Side-chain swaps in an antibody against a Paenibacillus DnaD domain-containing protein

The target is a DnaD domain-containing protein from Paenibacillus, possibly a single domain of it: MERLIKSIDISDQLGLHGELGIEALRTIKDNRDQLNIDESVKEHMIWYYFTKQDWSDSILAEVIKIYEQNSYIALESTVVSALKQGNVEEHQIEIIRRAFNKKEIVKQIGKWLERNQKEI

The starting antibody Fv, numbered sequentially along its heavy (H:) and light (L:) chains, with target residues left unprefixed below: VH: QVQLQESGPGLVKPSQTLSLTCTVSGGYDDDKVLLYSWIRQPPGKGLEWIGVIFDFGSTFYSPSLKSRVSISWDTSKNQFSLKLSSVTPADTAVYYCARGELLGKALFIDYWGQGTMVTVSS VL: QSALTQPPSVSGTPGQSVTISCAGANNNVGDLDDVSWYQQLPGTAPKLMIYKVSTRPSGIPDRFSGSKSGNTASLTISGLQAEDEADYYCASLGLLPNYVFGTGTKLTVL

Structure prediction before any mutation:
């Protein structure tokens, strides 16, 4: 915990932006419930971490887990972005539908299906 | 042909709330991840990001301003607003509204308003 | 205090090339894959010149080019013209604040 807080301070002092170092961000994400840091700051850091990842089944699974456990609304933005940018695969659609009941996500699933069903 | 226009008072007294509105016209594309931002520039200084609202309502604010800032969207009028409370002369700046896009892993700001000068003085 | 450091000023003569650097602090900003560049003519709003390191929006002359190497992004202006005299800012999606502008560079055309 103290080492993690010092890592954040060092990154800020060094003027790091856009990338703290993947280990620091992953460590913050994995230890989020044990960190005595402002919840909105943790939410932004975790959103940033996922924004910088290549979309995959494992990333989707982690996003859902954290969204459900920590109620980080910013992760809805991660899913909306994946749907809009064409990163989502067909087998992920039902997974997303079950995990998110947000009006915007439901709308974007519909648009994704329309684009991809017309191709078929 | 995206156009953004700031509106609001040019003079605000210390301790009051600065309130600005940006009217957005043209260029909406629901297939893009669009965002709307406020940026300010104190006289003779560089650009300072204030915050952003995504077209689906999520907001992010500069940590240095987060306790005093609110950005909101009015979907019925294609407008978004800045409220900055408890202003001091240090908040004197040109305020820009802008539209950006998150494309993959990159955020960029492709359309800017002309800017409006706000002076905080008694 | 910006995480993106630019030289305060650069100068060049018409027809030459100039390069403006944008350095992230240390190697933790090493990929800089999302750097954008903005031109601000005197008394005007900034204008997007380059995004995603090297991509030009429609309408931007090809004499403006972007690149990166290690933790440094660069904007190069070839065939320098008097109208290029402006302030230039790099920017990148950051952790906190979420979007970070560089310290700014004043380009003077002699």
């Amino acid at each position: 915990m103290e080492r993690l807080i010092k890592s954040i301070d060092i990154s800020d002092q060094l003027g790091l932006h856009g990338e703290l170092g993947i280990e620091a961000l992953r460590t913050i994400k994995d230890n989020r419930d044990q960190l005595n840091i402002d919840e909105s700051v943790k939410e932004h850091m975790i959103w940033y971490y996922f924004t910088k990842q290549d979309w995959s089944d494992s990333i989707l699974a982690e996003v859902i887990k954290i969204y459900e456990q920590n109620s980080y609304i910013a992760l809805e933005s991660t899913v909306v972005s994946a749907l809009k940018q064409g990163n989502v695969e067909e087998h992920q659609i039902e997974i997303i539908r079950r995990a998110f009941n947000k009006k915007e996500i439901v709308k974007q699933i519909g648009k994704w299906l329309e684009r991809n069903q017309k191709e078929i | 042909q995206v156009q953004l226009q700031e509106s609001g008072p040019g003079l605000v007294k210390p301790s009051q709330t600065l309130s600005l509105t940006c009217t957005v016209s043209g260029g909406y594309d629901d297939d893009k991840v669009l965002l709307y931002s406020w940026i300010r520039q104190p006289p003779g200084k560089g650009l300072e990001w204030i915050g952003v609202i995504f077209d689906f309502g999520s907001t992010f604010y500069s940590p240095s301003l987060k306790s005093r800032v609110s950005i909101s969207w009015d979907t019925s009028k294609n407008q978004f607003s800045l409220k900055l409370s408890s202003v001091t002369p240090a908040d004197t700046a040109v305020y820009y509204c802008a539209r950006g896009e998150l494309l993959g892993k990159a955020l960029f700001i492709d359309y800017w308003g002309q800017g409006t000068m706000v002076t905080v003085s008694s | 205090q910006s995480a993106l450091t630019q030289p305060p000023s650069v100068s060049g003569t018409p027809g030459q090339s100039v390069t403006i650097s944008c350095a992230g602090a240390n190697n933790n900003v090493g990929d800089l894959d999302d750097v954008s560049w903005y031109q601000q003519l005197p008394g005007t709003a900034p204008k997007l010149m380059i995004y995603k390191v090297s991509t030009r929006p429609s309408g931007i002359p090809d004499r403006f080019s972007g690149s990166k190497s290690g933790n440094t992004a660069s904007l190069t202006i070839s065939g320098l013209q008097a109208e290029d005299e402006a302030d230039y800012y790099c920017a990148s999606l950051g952790l906190l604040p979420n979007y970070v502008f560089g310290t700014g560079t004043k380009l003077t055309v002699l």

Every structure and binding outcome here comes from computational prediction, not measurement.

Problem. Is the antibody predicted to bind better or worse with isoleucine in place of both H:Leu102 and H:Gly104, and methionine in place of L:Leu93?

Solution. Far worse, so the starting design remains the incumbent, the best so far. Originally H:Leu102 rests against Thr51, both heavy-chain positions hydrogen-bond to Gln85 through the backbone, and L:Leu93 lies against Trp47 and Tyr48. The mutant has no reliable docking. Isoleucine branches next to the backbone and might distort CDR-H3, but no single swap can be blamed.

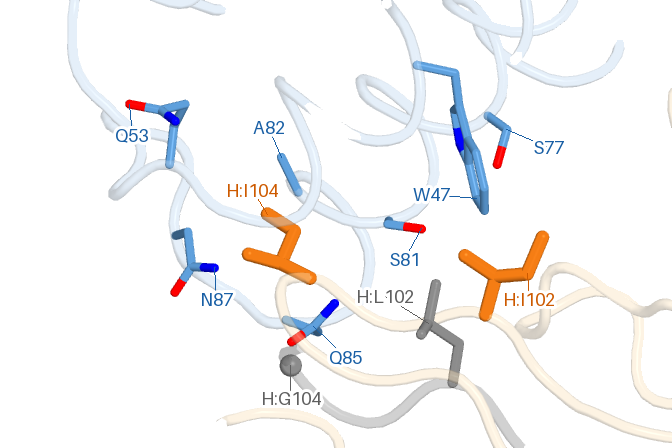
Isoleucine in place of H:Leu102 and H:Gly104 near target Trp47, Ser81 and Gln85, with old side chains gray, new ones orange and target residues blue. The close-ups each come from a single predicted structure, whose polar contacts are dashed; a bond that most other predictions lack is treated as absent in the text.

Problem. True or false: with threonine in place of H:Leu102 and glutamate in place of L:Asp31, predicted binding is looser than the incumbent's.

Solution. True, much looser. The mutant's placement is uncertain. L:Asp31 has no steady contact to lose, so suspicion falls on threonine, which is shorter and more polar than the leucine that meets Thr51.

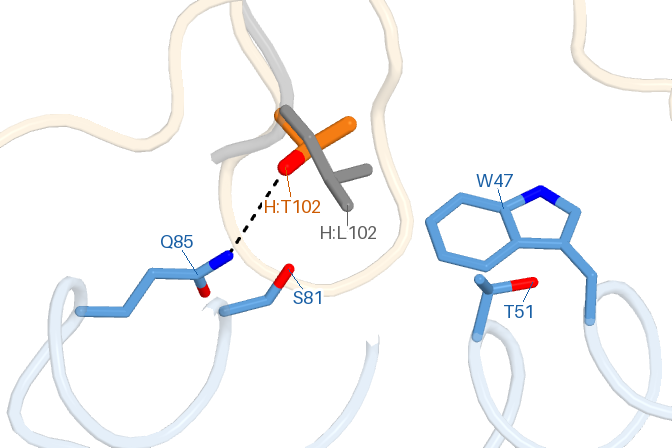
Threonine in place of H:Leu102, with target Trp47, Thr51 and Gln85.

Problem. Do tyrosine in place of H:Asp31 and glycine in place of L:Asn98 weaken the predicted interaction?

Solution. Yes, greatly, and no dependable complex emerges. Neutral tyrosine cannot reproduce the salt bridge from H:Asp31 to Arg115. L:Asn98 only grazes Trp47, though glycine there might make CDR-L3 too flexible.

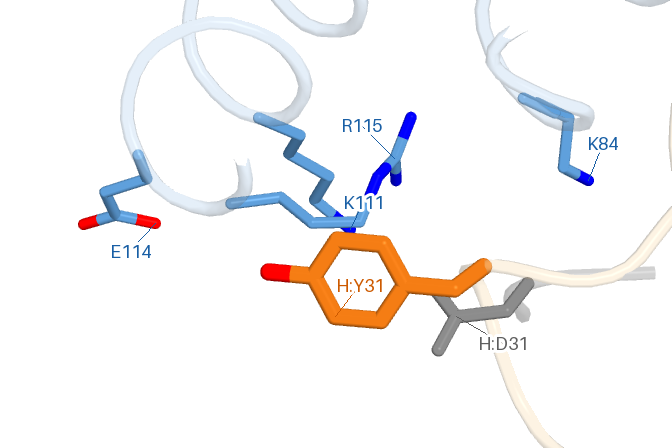
Tyrosine in place of H:Asp31, with target Lys111 and Arg115.

Problem. Would modelled binding be better or worse with glycine in place of L:Asp34 and alanine in place of L:Val100?

Solution. Much worse, with no convincing bound arrangement. Glycine removes the carboxylate that pairs L:Asp34 with Lys52, a plausible cause. L:Val100 makes no lasting target contact, but could support the loop from within.

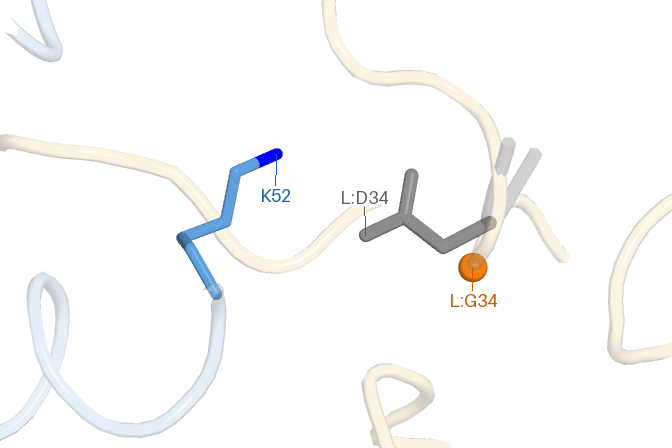
Glycine in place of L:Asp34, with target Lys52.

Problem. True or false: asparagine in place of H:Gly104 and methionine in place of L:Leu95 give a mutant expected to bind less tightly than the incumbent.

Solution. False; it is predicted to bind more tightly and becomes the incumbent. H:Asn104 preserves the backbone hydrogen bond to Gln85. L:Met95 keeps leucine's contacts with Leu25 and Tyr48, trades Met45 for Leu16, and adds a backbone hydrogen bond to His44. Its flexible, unbranched chain may fit this hydrophobic patch better, though either swap could supply the gain.

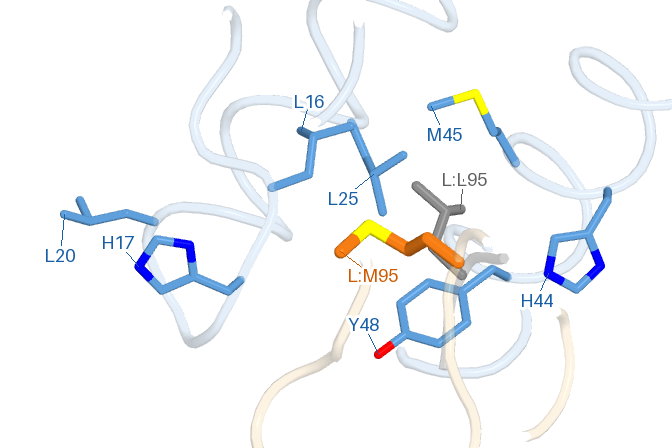
Methionine in place of L:Leu95, with target Leu16, Leu25, His44, Met45 and Tyr48.

Problem. Do asparagine in place of H:Asp55 and proline in place of L:Asn98 weaken the computed interaction?

Solution. No, it tightens in the prediction, and both swaps are kept. H:Asn55 gives up the salt bridge to Lys84, while neighbouring H:Phe56 now leans on that lysine. In the previous incumbent, L:Asn98 touches and hydrogen-bonds to His44; proline instead sits against both His44 and Trp47. His44 also gains a backbone hydrogen bond from H:Tyr61 and contact with H:Pro63. A stiffer loop against these rings may outweigh the losses, which include H:Lys105's backbone bond to Lys52 and L:Met95's contact with Leu25.

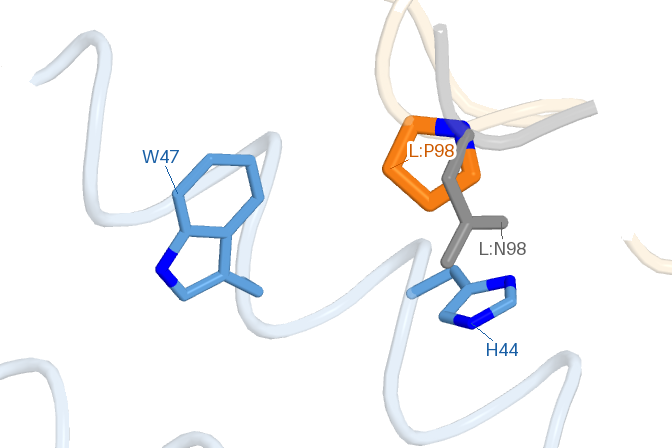
Proline in place of L:Asn98, with target His44 and Trp47.

Problem. Is the antibody expected to bind better or worse with glutamate in place of H:Leu103 and proline in place of L:Leu96?

Solution. Worse, apparently, so the incumbent stays. H:Glu103 merely brushes Gln85, as leucine does. L:Pro96 retains Val41 and adds contact with His44 and a backbone hydrogen bond to His17. The antibody shifts, however, gaining some contacts around Lys52 and Leu25 while losing the backbone bonds from H:Tyr61 to His44 and L:Gly30 to Tyr48. New local contacts need not improve the whole interface.

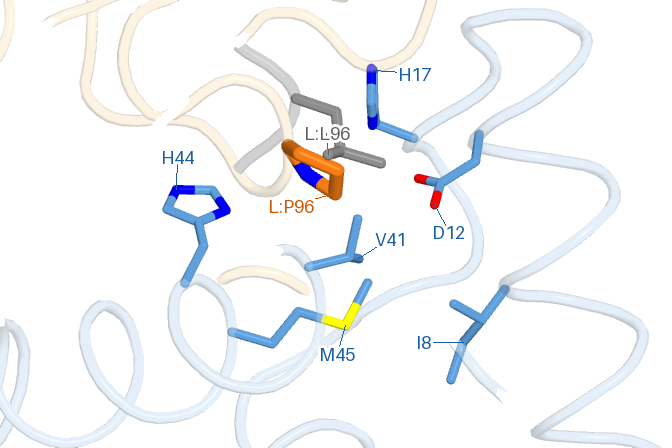
Proline in place of L:Leu96, with target His17, Val41 and His44.

Problem. True or false: with isoleucine in place of H:Asn55 and phenylalanine in place of H:Leu103, modelled binding is looser than the incumbent's.

Solution. True, by a wide margin. Where asparagine only skims Lys84, H:Ile55 meets Ser77, Val80 and Glu104, with a backbone hydrogen bond to Ser77. H:Phe103 still hardly reaches Gln85. The antibody repositions, adding contacts on Trp47 but separating H:Phe56 from Lys84 and H:Phe60 from His44 and Ala74. Isoleucine may be competing for the surface H:Phe56 already covers.

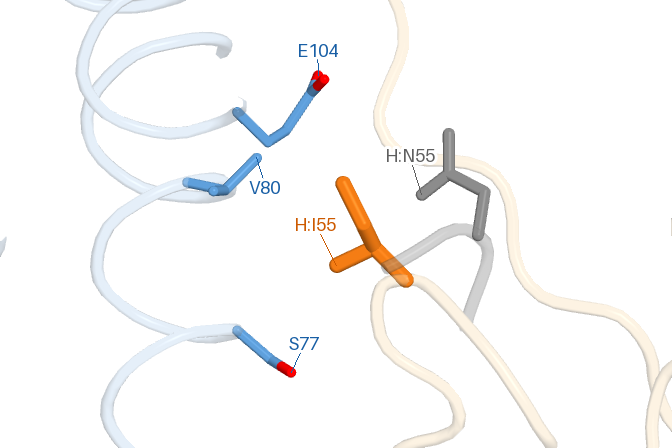
Isoleucine in place of H:Asn55, with target Ser77, Val80 and Glu104 and the earlier antibody laid onto the new pose.

Problem. Does aspartate in place of both L:Asn28 and L:Gly94 weaken the predicted interaction?

Solution. Yes, severely. In neither incumbent nor mutant does the L:Asn28 position hold a steady contact. L:Gly94 grazes Tyr48, and aspartate only adds a faint touch on His17. The contacts do not explain the drop; an unpaired charge or a strained CDR-L3 backbone might.

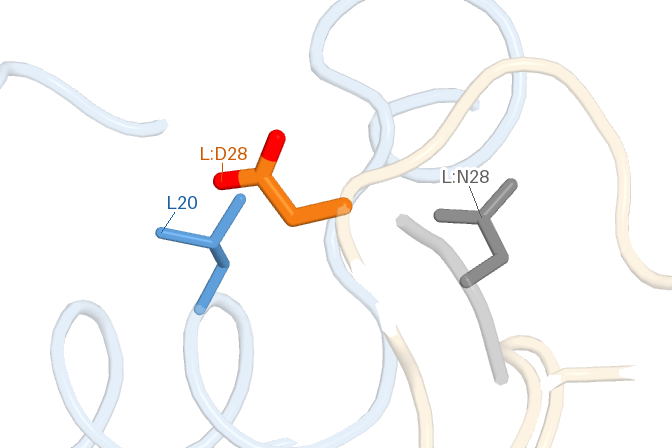
Aspartate in place of L:Asn28, with target Leu20 and the earlier antibody laid onto the new pose.

Problem. Would computed binding be better or worse with alanine in place of H:Lys32, isoleucine in place of H:Val33 and tyrosine in place of H:Phe60?

Solution. Worse, and the swaps are dropped. H:Ala32 keeps the backbone hydrogen bond to Lys84, and H:Ile33 covers Ser81, Lys84 and Gln85 as valine does. H:Tyr60 retains His44 and Trp47 but loses Ala74, perhaps because a hydroxyl suits that nonpolar spot poorly. H:Leu102's backbone bond to Gln85 also disappears.

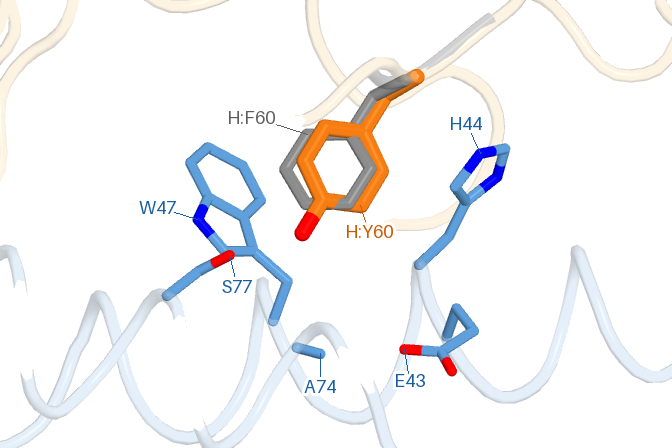
Tyrosine in place of H:Phe60, with target His44, Trp47 and Ala74.

Problem. True or false: tyrosine in place of H:Phe108, aspartate in place of L:Asn28 and proline in place of L:Leu96 give looser predicted binding than the incumbent's.

Solution. False; predicted binding is tighter, and this mutant takes over. Only L:Pro96 touches the target steadily, adding His44 to leucine's Val41 contact. Elsewhere H:Pro63 reaches Val41 and H:Leu102 reaches Trp47. Proline may help shape the loop against this helix, although the other swaps could act indirectly. L:Pro96 and L:Asp28 each appeared in a losing mutant, which now casts suspicion on their former companions, H:Glu103 and L:Asp94.

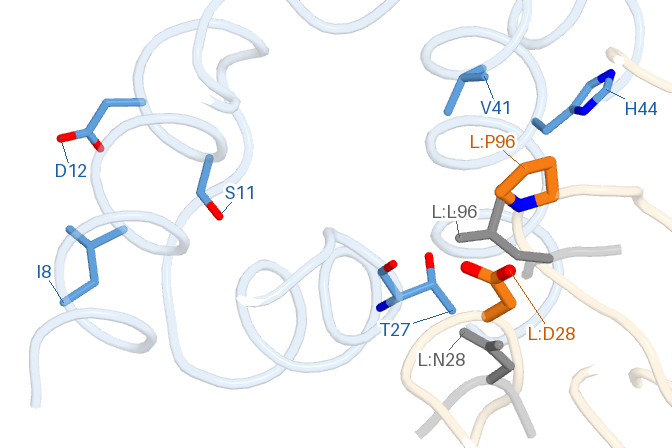
Proline in place of L:Leu96 and aspartate in place of L:Asn28, with target Ile8, Asp12, Val41 and His44.

Problem. Do serine in place of H:Asp31, glutamine in place of L:Asp33 and phenylalanine in place of L:Pro98 weaken the modelled interaction?

Solution. Yes, sharply. H:Asp31's salt bridge to Arg115 and L:Asp33's to Lys52 both vanish with their charges. L:Phe98 keeps Trp47 but loses His44, and the shifted antibody pulls H:Pro63 and L:Pro96 off Val41. H:Asp30 escapes the like-charged Glu104, evidently too little compensation.

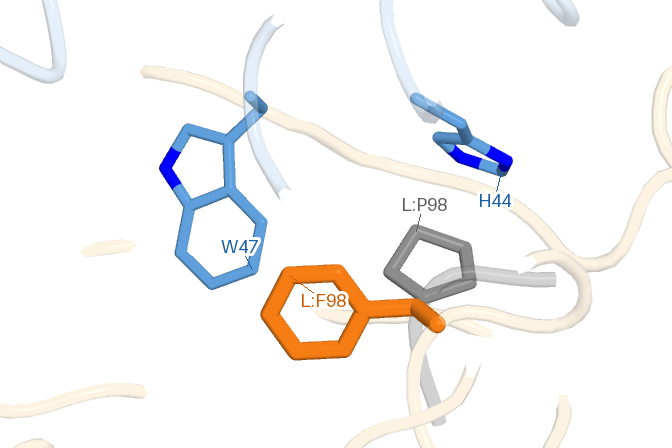
Phenylalanine in place of L:Pro98, with target His44 and Trp47.

Problem. Is predicted binding better or worse with alanine in place of H:Lys105 and tryptophan in place of L:Gly30?

Solution. Far worse. In the incumbent, H:Lys105 lies along Lys52, hydrogen-bonds to it and forms a salt bridge with Asp54; alanine scarcely reaches Thr51 and Lys52. L:Trp30 meets His17 but lacks glycine's backbone bond to Tyr48. The antibody moves, and L:Asp31 replaces L:Asp33 as a partner of Lys52. Lost charge and added bulk could both contribute.

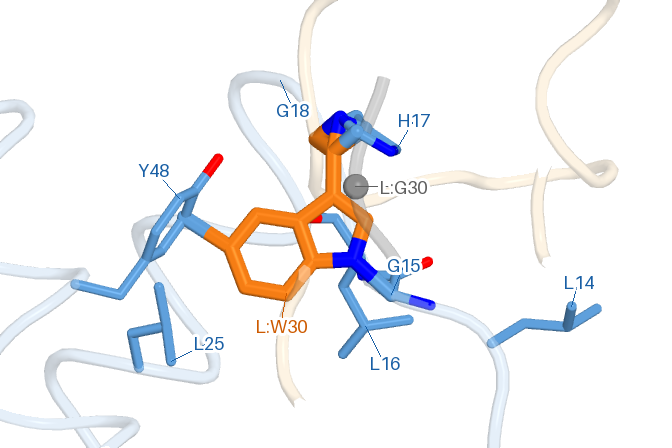
Tryptophan in place of L:Gly30, with target Leu16, His17 and Tyr48.

Problem. True or false: with leucine in place of L:Met95 and asparagine in place of L:Pro98, the mutant is expected to bind less tightly than the incumbent.

Solution. True, much less tightly. The restored starting residues keep the same neighbours: Met45 and Tyr48 for L:Leu95, His44 and Trp47 for L:Asn98. Yet H:Pro63 and L:Pro96 leave Val41, and H:Leu102 leaves Trp47. Methionine, proline or both therefore seem to help seat the surrounding interface.

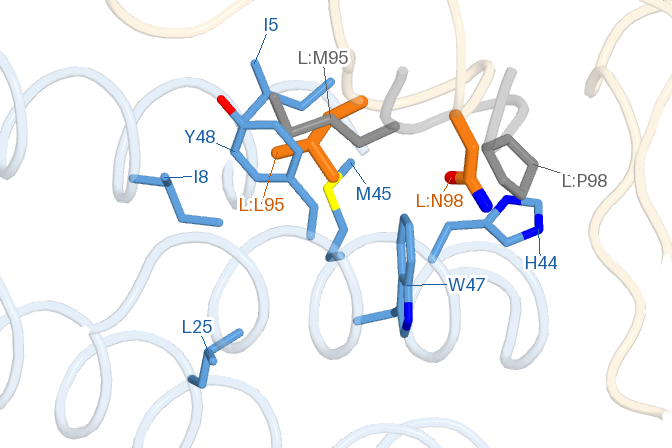
Leucine in place of L:Met95 and asparagine in place of L:Pro98, with target His44, Met45, Trp47 and Tyr48.

Problem. Do tyrosine in place of H:Phe60, valine in place of L:Gly94 and lysine in place of L:Met95 weaken the computed interaction?

Solution. Yes, drastically, leaving no trustworthy docking. Lysine would put a charge where methionine nestles against Met45 and Tyr48. Valine adds bulk where glycine skims His44 and Tyr48, and tyrosine again alters the ring facing His44, Trp47 and Ala74. Any of these could be responsible.

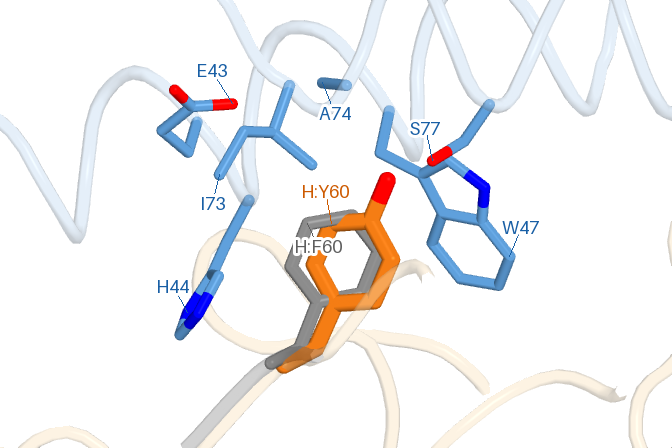
Tyrosine in place of H:Phe60, with target His44, Trp47 and Ala74 and the mutant laid onto the earlier design's pose.

Problem. Would modelled binding be better or worse with asparagine in place of H:Leu102 and aspartate in place of H:Lys105?

Solution. Much worse, and the mutant cannot be placed reliably. Asparagine makes the side chain against Trp47 and Thr51 polar, while aspartate would turn the attraction to Asp54 into repulsion. Both are plausible liabilities.

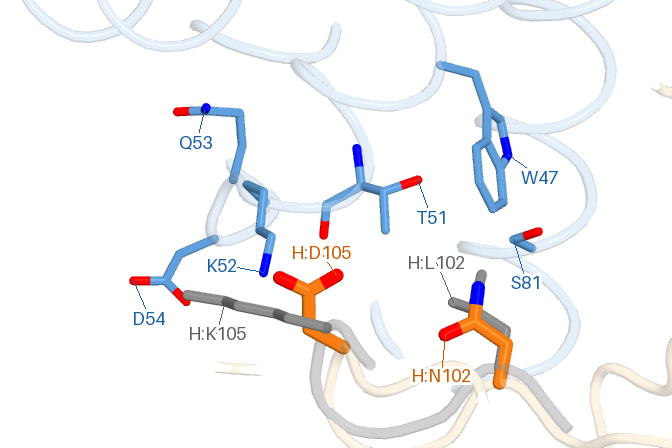
Asparagine in place of H:Leu102 and aspartate in place of H:Lys105, with target Trp47, Thr51, Lys52 and Asp54 and the mutant laid onto the earlier design's pose.

Problem. True or false: serine in place of H:Leu103 and glycine in place of L:Pro98 give looser predicted binding than the incumbent's.

Solution. True, far looser, with no settled position on the target. Glycine removes the rigid ring that meets His44 and Trp47. H:Leu103 has only a glancing contact with Gln85, but may help organize CDR-H3.

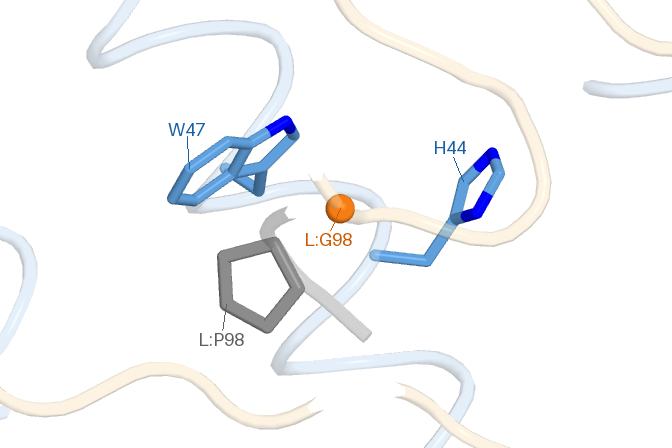
Glycine in place of L:Pro98, with target His44 and Trp47.

The best design overall is the remaining incumbent, carrying H:Asn55, H:Asn104, H:Tyr108, L:Asp28, L:Met95, L:Pro96 and L:Pro98. It has a confidently modelled interface and is predicted to bind far better than the start.

Its sequence: VH: QVQLQESGPGLVKPSQTLSLTCTVSGGYDDDKVLLYSWIRQPPGKGLEWIGVIFNFGSTFYSPSLKSRVSISWDTSKNQFSLKLSSVTPADTAVYYCARGELLNKALYIDYWGQGTMVTVSS VL: QSALTQPPSVSGTPGQSVTISCAGANNDVGDLDDVSWYQQLPGTAPKLMIYKVSTRPSGIPDRFSGSKSGNTASLTISGLQAEDEADYYCASLGMPPPYVFGTGTKLTVL

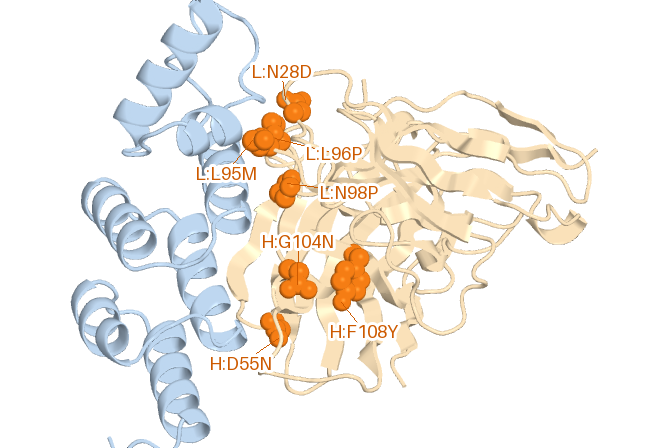
The whole final complex, with the target pale blue, the antibody pale orange and side chains that differ from the start as orange spheres.

The predictions favor close, nonpolar coverage of the target helix bearing Val41, His44, Met45, Trp47 and Tyr48. CDR-L3 supplies leucine at L:Leu93, a flexible hydrophobic chain at L:Met95 and compact rings at L:Pro96 and L:Pro98. The heavy chain adds aromatic H:Phe54 and H:Phe60 and aliphatic H:Leu102. Nearby, H:Phe56 and H:Val33 cover the stretch from Ser77 to Gln85, and H:Ser58 hydrogen-bonds to Ser77.

Around this core they favor complementary charges: acidic H:Asp30 facing Lys84 and Lys111, H:Asp31 facing Arg115, and L:Asp33 and L:Asp34 facing Lys52, with basic H:Lys105 facing Asp54 and H:Lys66 facing Asp38. Not every salt bridge is needed, since neutral H:Asn55 belongs to an improved design.

The predictions disfavor mutants that remove the charges facing Arg115, Lys52 or Asp54, replace H:Leu102 or H:Leu103, add a hydroxyl to H:Phe60, enlarge L:Gly30 or L:Gly94, put a charge at L:Met95 or give up L:Pro98. Because every swap came with others, these are preferences inferred from combinations.